# Mutating a minibinder against an arthropod sulfhydryl oxidase

The target, an arthropod sulfhydryl oxidase or one domain of it: MPGHSASDEDKPCRACSDFKTWAKKQNKVTFTSPNKQPSPRPKDCPLDKDEIGTATWGFLHSMASYYPKTPTNKQSEDMAKFFHIFAQFYPCEPCALDFQADLKKHPPRTESQDALAKWLCERHNTVNVKLGKPVFDCSKVHERWRDGWLDGSCD

The starting binder: NERERLLKELADLRRQRAETQKHIQQVQQKIQALQQQIAAMQAAMGGGASEAEQKALGITQRKLKIAKAELGRDQGDLAYIEAEIREVLAQL

Structure prediction before any mutation:
Amino acid sequence: MPGHSASDEDKPCRACSDFKTWAKKQNKVTFTSPNKQPSPRPKDCPLDKDEIGTATWGFLHSMASYYPKTPTNKQSEDMAKFFHIFAQFYPCEPCALDFQADLKKHPPRTESQDALAKWLCERHNTVNVKLGKPVFDCSKVHERWRDGWLDGSCD
Amino acid sequence: NERERLLKELADLRRQRAETQKHIQQVQQKIQALQQQIAAMQAAMGGGASEAEQKALGITQRKLKIAKAELGRDQGDLAYIEAEIREVLAQL
Repeated sequence: MPGHSASDEDKPCRACSDFKTWAKKQNKVTFTSPNKQPSPRPKDCPLDKDEIGTATWGFLHSMASYYPKTPTNKQSEDMAKFFHIFAQFYPCEPCALDFQADLKKHPPRTESQDALAKWLCERHNTVNVKLGKPVFDCSKVHERWRDGWLDGSCD
Repeated sequence: NERERLLKELADLRRQRAETQKHIQQVQQKIQALQQQIAAMQAAMGGGASEAEQKALGITQRKLKIAKAELGRDQGDLAYIEAEIREVLAQL
């Protein structure tokens, strides 16, 4: 069972496109010397754990940035249920168990779009810290996931 | 009972509608303020502008673009909320 959470050695946070490399640290067994790079897999292959992690964070953060600004009680309840159900079925059992435990300590903040986006950013940063990656500035989540950077680099 | 559930849902939707309408007004005011700011910056620059002035104008123009996108999302949310209200009323 790959995807163990215990990866903390000297790993470069290369890109720090903030979130996209967090799962790659977990694949130390697949981290061969730089001079032995495997060929790229075809696009129509199963995702590996790093790719699933990157896609998952991208989806969750986008969902949070487009969540209703002032949700109804039903919407708020359903979003909290979504995260609890999601944690049961995430396809990495140790990852899923870690997230389930984290959800008990830090329940989803579903009372507004801003609360949810910040909450998710904070949960992502706990993973960043465990992996030795830089902490993302959570005041910038809407620029990162919805609006684009103000300097125009996303144009 | 189902009628009581529907009435609670209706009240919640009407609250959400009112908050969305208030936010639309706030965003419209923000758009107007940004447009006035851009016009003032362009007038002050005349035919020549420093690199710093051009950068500040660009940032302000992007804030306007972001605010217009927010208005569009709020207007879409309002339309969705109004459709949900109509659906709940039809079940009552």

All structures and binding outcomes here were predicted by computation, not measured.

## 1. Glu19Gln/Ala52Pro

Binder Glu19, in helix 1, rested against target Thr70; Ala52, in helix 2, made no steady contact. The candidate was a predicted hit comparable to the starting design, which remained the running best. Gln19 kept the contact, suggesting it needed no negative charge.

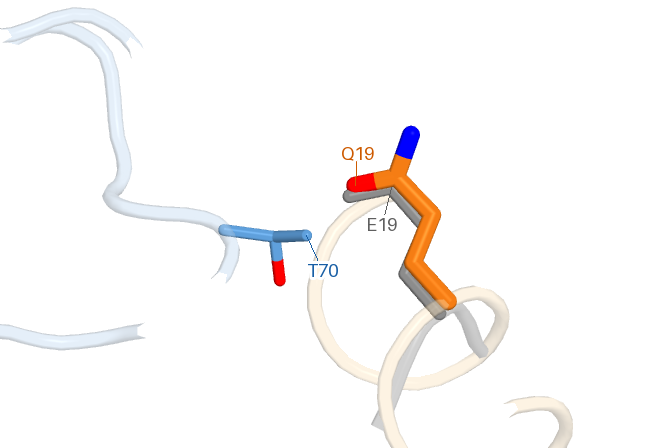
Glu19Gln beside target Thr70, with the old side chain gray, the new orange and target residues blue. Only one of the repeated predictions is pictured each time, with dashes for its possible hydrogen bonds; some don't hold up in repeat predictions, and the text doesn't count them.

## 2. Ile66Met/Asp74Ser

In helix 2, binder Ile66 lay against target Asp147, and Asp74 grazed target Lys69. The mutations produced no net change in predicted binding and were dropped. Met66 additionally reached target Leu150, perhaps offsetting salt bridges lost by binder Glu70 and Arg73.

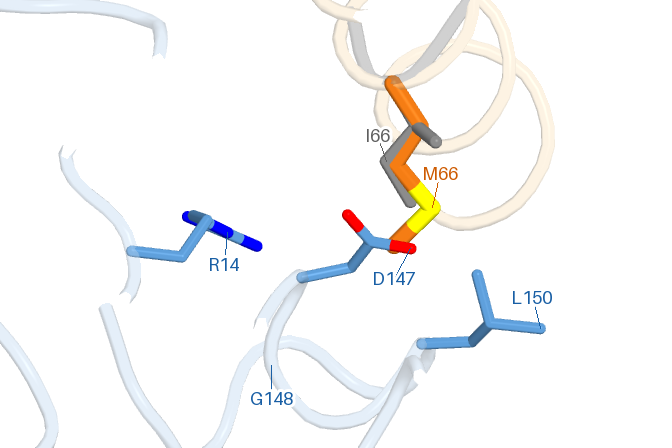
Ile66Met overlaid near target Asp147 and Leu150.

## 3. Gln16Asn/Thr20Ile/Arg62Gln

Binder Gln16 hydrogen-bonded to target Gln75 and the Thr70 backbone, while Thr20 brushed target Thr70. Binder Arg62 lay along a target loop, bonding to the Leu150 backbone and forming a salt bridge with Asp155. The change hurt predicted binding. The shorter Asn16 and neutral Gln62 lost all those polar interactions, so either could have been responsible.

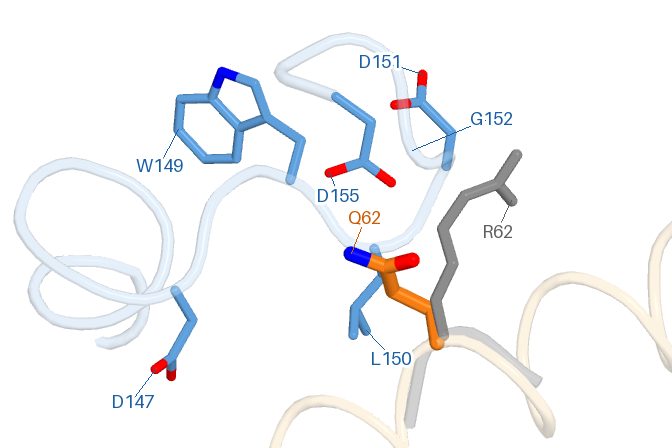
Arg62Gln beside target Leu150 and Asp155.

## 4. Arg62Pro/Lys63Val/Ile66Val

Binder Arg62 and Lys63 both touched target Leu150, and Ile66 met target Asp147. These mutations yielded a far looser predicted binder. No reliable bound arrangement emerged. Proline may have distorted helix 2 besides removing arginine's bonds, and valine also suits helices poorly.

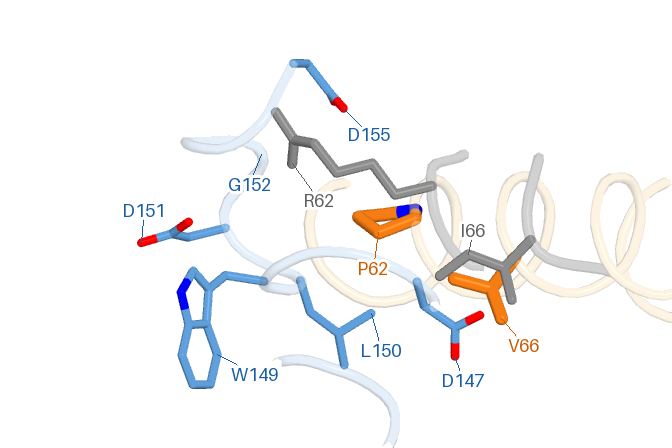
Arg62Pro and Ile66Val near target Asp147, Leu150 and Asp155.

## 5. Gln16Lys/Glu19Gln

Binder Gln16 and Glu19 both engaged the target loop at Thr70. The candidate's predicted hold was firmer, and it became the running best. Lys16 traded glutamine's hydrogen bonds for one to the target Pro71 backbone, whose carbonyl suits a lysine amine. Binder Leu13, His23 and Asp77 gained contacts along that loop, although Arg73 lost its salt bridge to target Asp147. Since Glu19Gln had appeared neutral in candidate 1, Lys16 was the likelier contributor, though never tested alone.

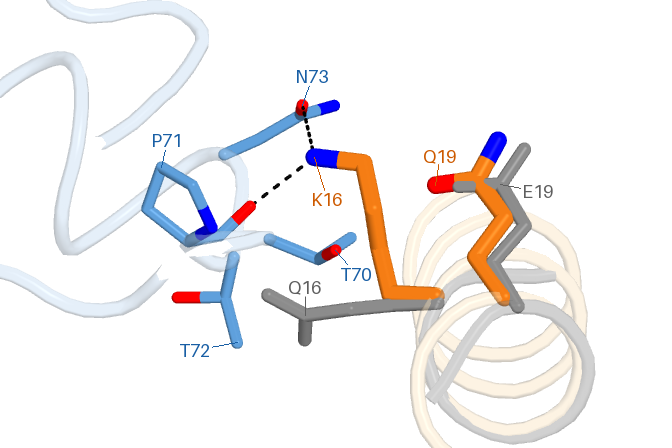
Gln16Lys/Glu19Gln overlaid near target Thr70, Pro71 and Thr72.

## 6. Lys16Gln/Gln19Glu/Gly76Asp

This candidate reverted binder Lys16 and Gln19, both against target Thr70, and replaced Gly76, which had no steady contact. It was a weaker predicted hit than the running best. The binder shifted, and its His23, Asp77 and Tyr80 lost contacts. That supported the value of the previous pair, although Asp76 could have contributed indirectly.

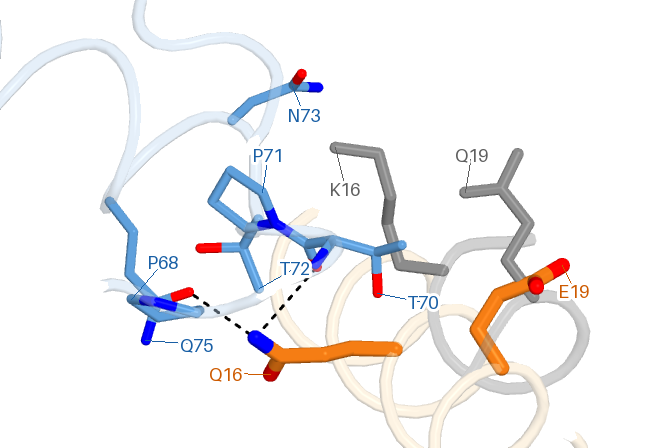
Lys16Gln and Gln19Glu near target Thr70, Pro71 and Gln75.

## 7. Asp12Ala/Thr20Ser

Binder Asp12 hydrogen-bonded to target Asn73, and Thr20 skimmed target Thr70. The pair produced a predicted gain in binding and joined the running best. Both new residues made only glancing contact, but binder Lys16 settled against target Pro71, and Asp77 bonded to the target Lys69 backbone. Smaller side chains may have let the loop seat better.

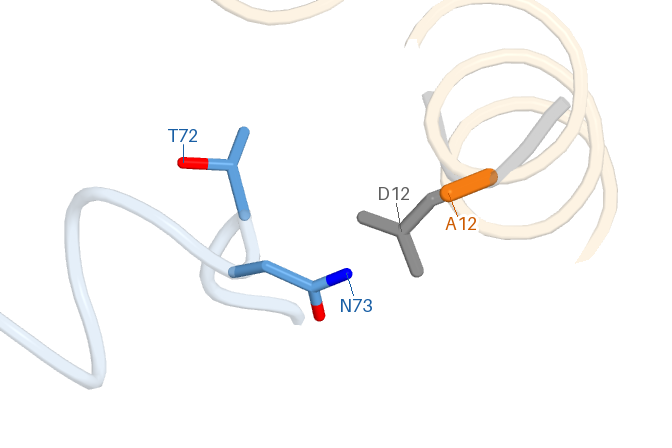
Asp12Ala beside target Thr72 and Asn73.

## 8. Ile66Val/Glu70Tyr/Arg73Lys

Binder Ile66 touched target Asp147, Glu70 formed a salt bridge with target Lys69, and Arg73 lay against target Tyr66 and the like-charged Arg146. The change greatly hurt predicted binding. Val66 kept its contact, Tyr70 met target Arg146, and Lys73 bonded to the target Tyr66 backbone. Target Lys69 lost both the salt bridge and its bond to binder Asp77, a plausible part of the cost.

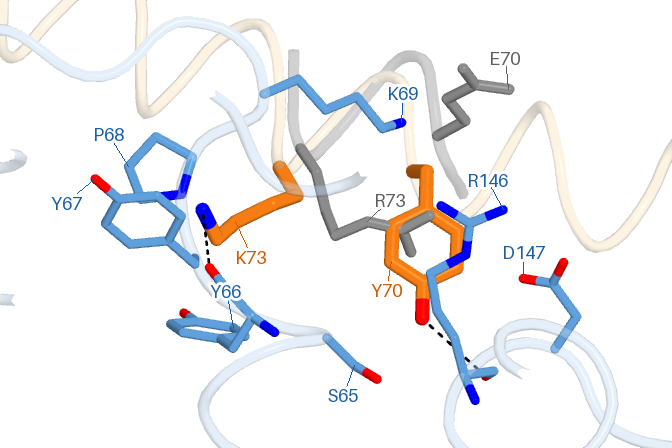
Glu70Tyr and Arg73Lys near target Tyr66, Lys69 and Arg146.

## 9. Ile59Tyr/Arg62Ser

Binder Ile59 and Arg62 both leaned on target Leu150. The mutations yielded a looser predicted binder. Tyr59 kept its contact and Ser62 kept the backbone hydrogen bond, but a short, neutral serine could not preserve the salt bridge to target Asp155. Binder Lys65 took over that bridge, apparently without compensating fully.

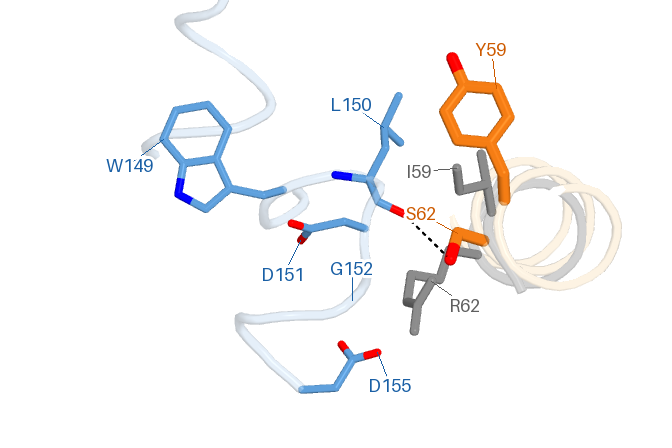
Ile59Tyr/Arg62Ser near target Leu150 and Asp155.

## 10. Ile59Val/Arg73His/Tyr80Met

Binder Ile59 touched target Leu150, Arg73 met target Tyr66 and Arg146, and Tyr80 covered target Thr72 and Gln75. Against the running best, the modelled hold was looser. Val59 and Met80 retained only faint contacts, and His73 reached only target Tyr66. The smaller side chains probably filled the interface less well.

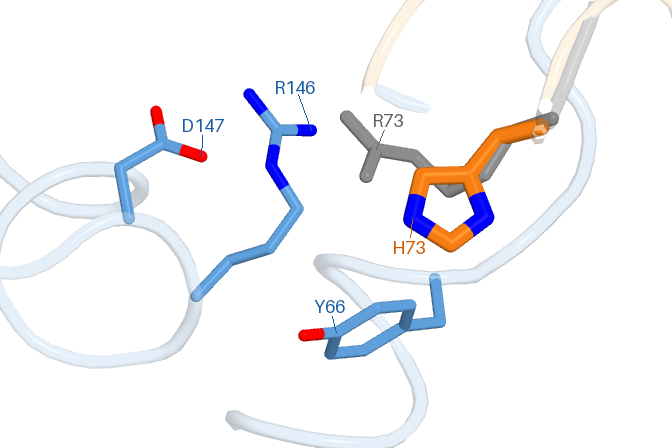
Arg73His beside target Tyr66, Arg146 and Asp147.

## 11. Ala12Val/Ser20Asn

Binder Ala12 and Ser20 grazed target Asn73 and Thr70, respectively. The candidate was a weaker predicted hit. Those light contacts persisted, explaining little, but binder Asp77 lost its bond to target Lys69. As in candidate 7, the smaller pair seemed to seat better.

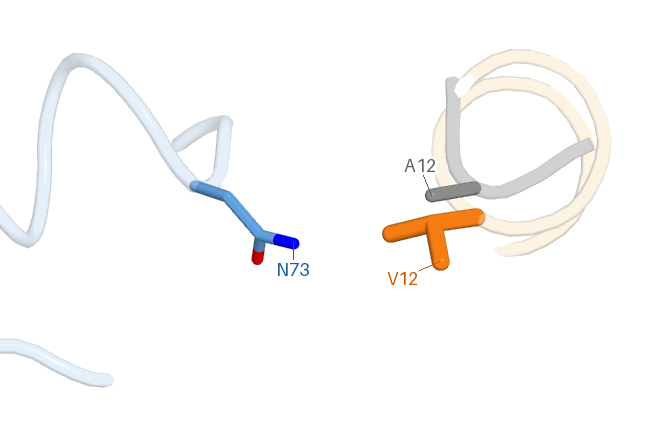
Ala12Val beside target Asn73.

## 12. Arg62Gln/Ile66Lys/Tyr80Phe

Binder Arg62 gripped the target's Leu150 loop, Ile66 met target Asp147, and Tyr80 touched target Thr72 and Gln75. The mutations produced a large predicted loss in binding. The binder could not be placed reliably, perhaps because both contact patches were disturbed together.

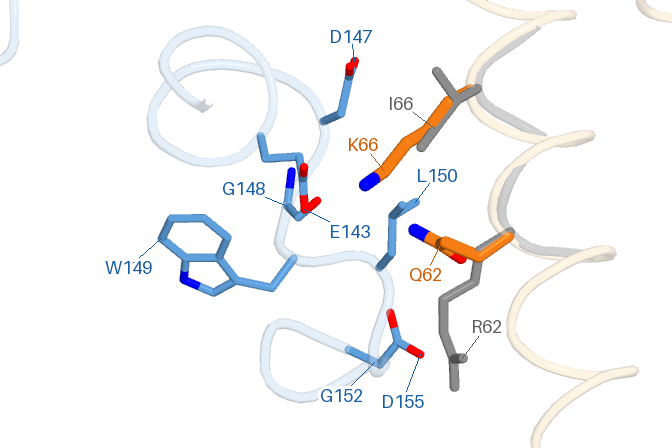
Arg62Gln and Ile66Lys laid onto the earlier pose, near target Asp147, Leu150 and Asp155.

## 13. Arg62Asp/Arg73Ile

Binder Arg62 paired with target Asp155, while Arg73 rested on target Tyr66 and Arg146. The change severely hurt predicted binding and left the bound arrangement uncertain. Asp62 would probably be repelled by target Asp151 and Asp155, though its effect could not be separated from that of Ile73.

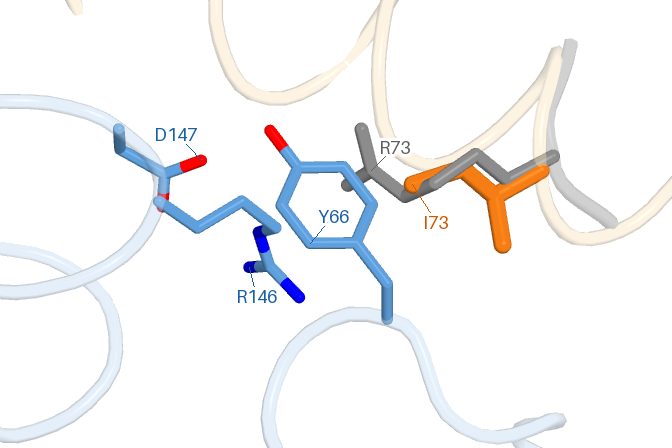
Arg73Ile laid onto the earlier pose, near target Tyr66 and Arg146.

## 14. Leu13Met/Gln19Leu/Tyr80Phe

Binder Leu13 and Tyr80 both touched target Thr72, and Gln19 met target Thr70. The mutations yielded a binder predicted to be looser. Met13 lost steady contact, while Leu19 and Phe80 only brushed the target. New contacts from binder Ile81 and Glu84 apparently fell short; this polar stretch may prefer glutamine's amide and tyrosine's hydroxyl to plain hydrocarbon.

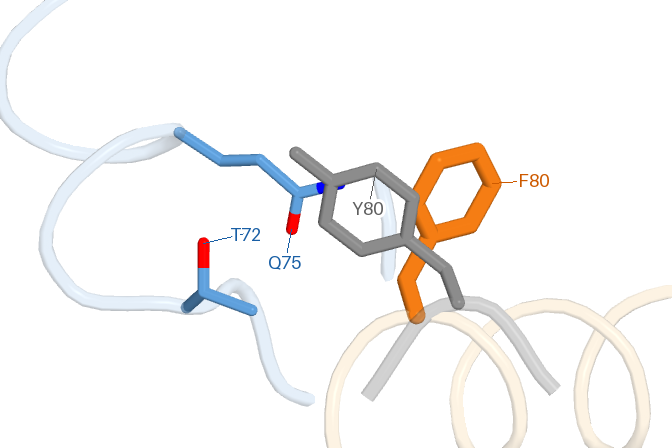
Tyr80Phe beside target Thr72 and Gln75.

## 15. Arg62Tyr/Tyr80Trp

Binder Arg62 bridged to target Asp155, and Tyr80 spanned target Thr72 and Gln75. The candidate's predicted hold was looser than that of the running best. Tyr62 lay broadly along the loop and bonded to the target Asp147 backbone, leaving the salt bridge to binder Lys65; Trp80 kept only target Gln75. Aromatic bulk seemingly could not replace arginine's charge, or tryptophan fitted less well.

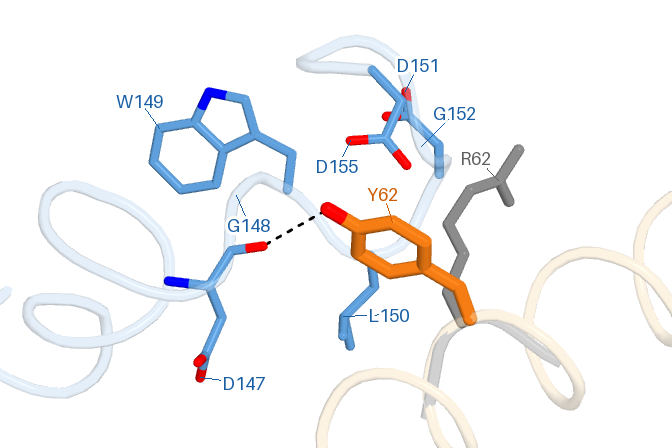
Arg62Tyr near target Asp147, Trp149, Leu150 and Asp155.

## 16. His23Asn/Met41Gln/Ala69Lys

Binder His23 rested against target Lys69, while binder Met41 and Ala69 had no steady contacts. The candidate was a stronger predicted hit and became the running best. Asn23 kept the contact and added a hydrogen bond to target Thr70. Its compact amide offered the likeliest explanation, though the other mutations, still without steady contacts, may have helped indirectly.

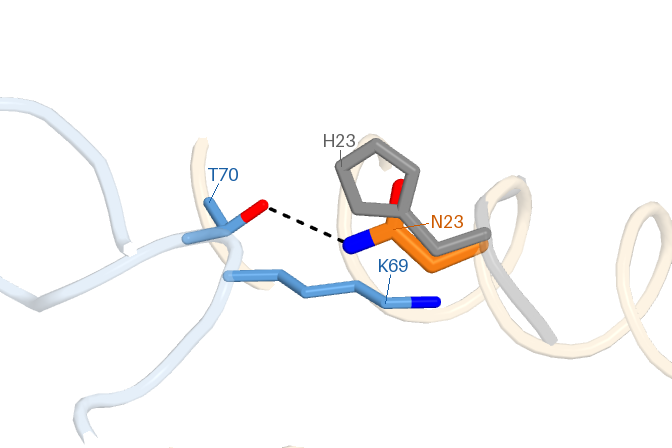
His23Asn overlaid near target Lys69 and Thr70.

## What this target wants from a binder

Candidate 16 was the overall best, predicted to bind far better than the start. It carried Asp12Ala/Gln16Lys/Glu19Gln/Thr20Ser/His23Asn/Met41Gln/Ala69Lys.

Its sequence: NERERLLKELAALRRKRAQSQKNIQQVQQKIQALQQQIAAQQAAMGGGASEAEQKALGITQRKLKIAKKELGRDQGDLAYIEAEIREVLAQL

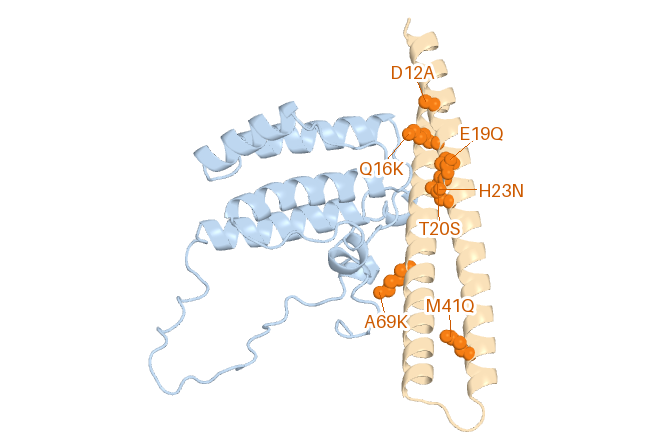
The final complex, with the target pale blue, the binder pale orange and side chains changed from the start as orange spheres.

Because mutations always came in groups, preferences at single positions remain inferences. On binder helix 1, the predictions favored polar side chains along the target's Lys69 to Thr72 loop: Lys16 reaching the backbone, Asn23 bonding to target Thr70, and Gln19 alongside. They also favored keeping Leu13 and placing small residues at 12 and 20.

On helix 2, they favored the original contacts. Arg62 combined length, hydrogen bonding and positive charge against the target's acidic Leu150 to Asp155 loop, flanked by hydrophobic Ile59 and Ile66. Acidic Glu70 and Asp74 paired with target Lys69, the long Arg73 reached target Tyr66 and Arg146, and Tyr80 covered target Thr72 and Gln75.

Every candidate that replaced binder Arg62, Arg73 or Tyr80 fared worse. The predictions favored leaving these alone, and avoiding proline or negative charge at 62, loss of the acid at 70, and added bulk at 12 and 20.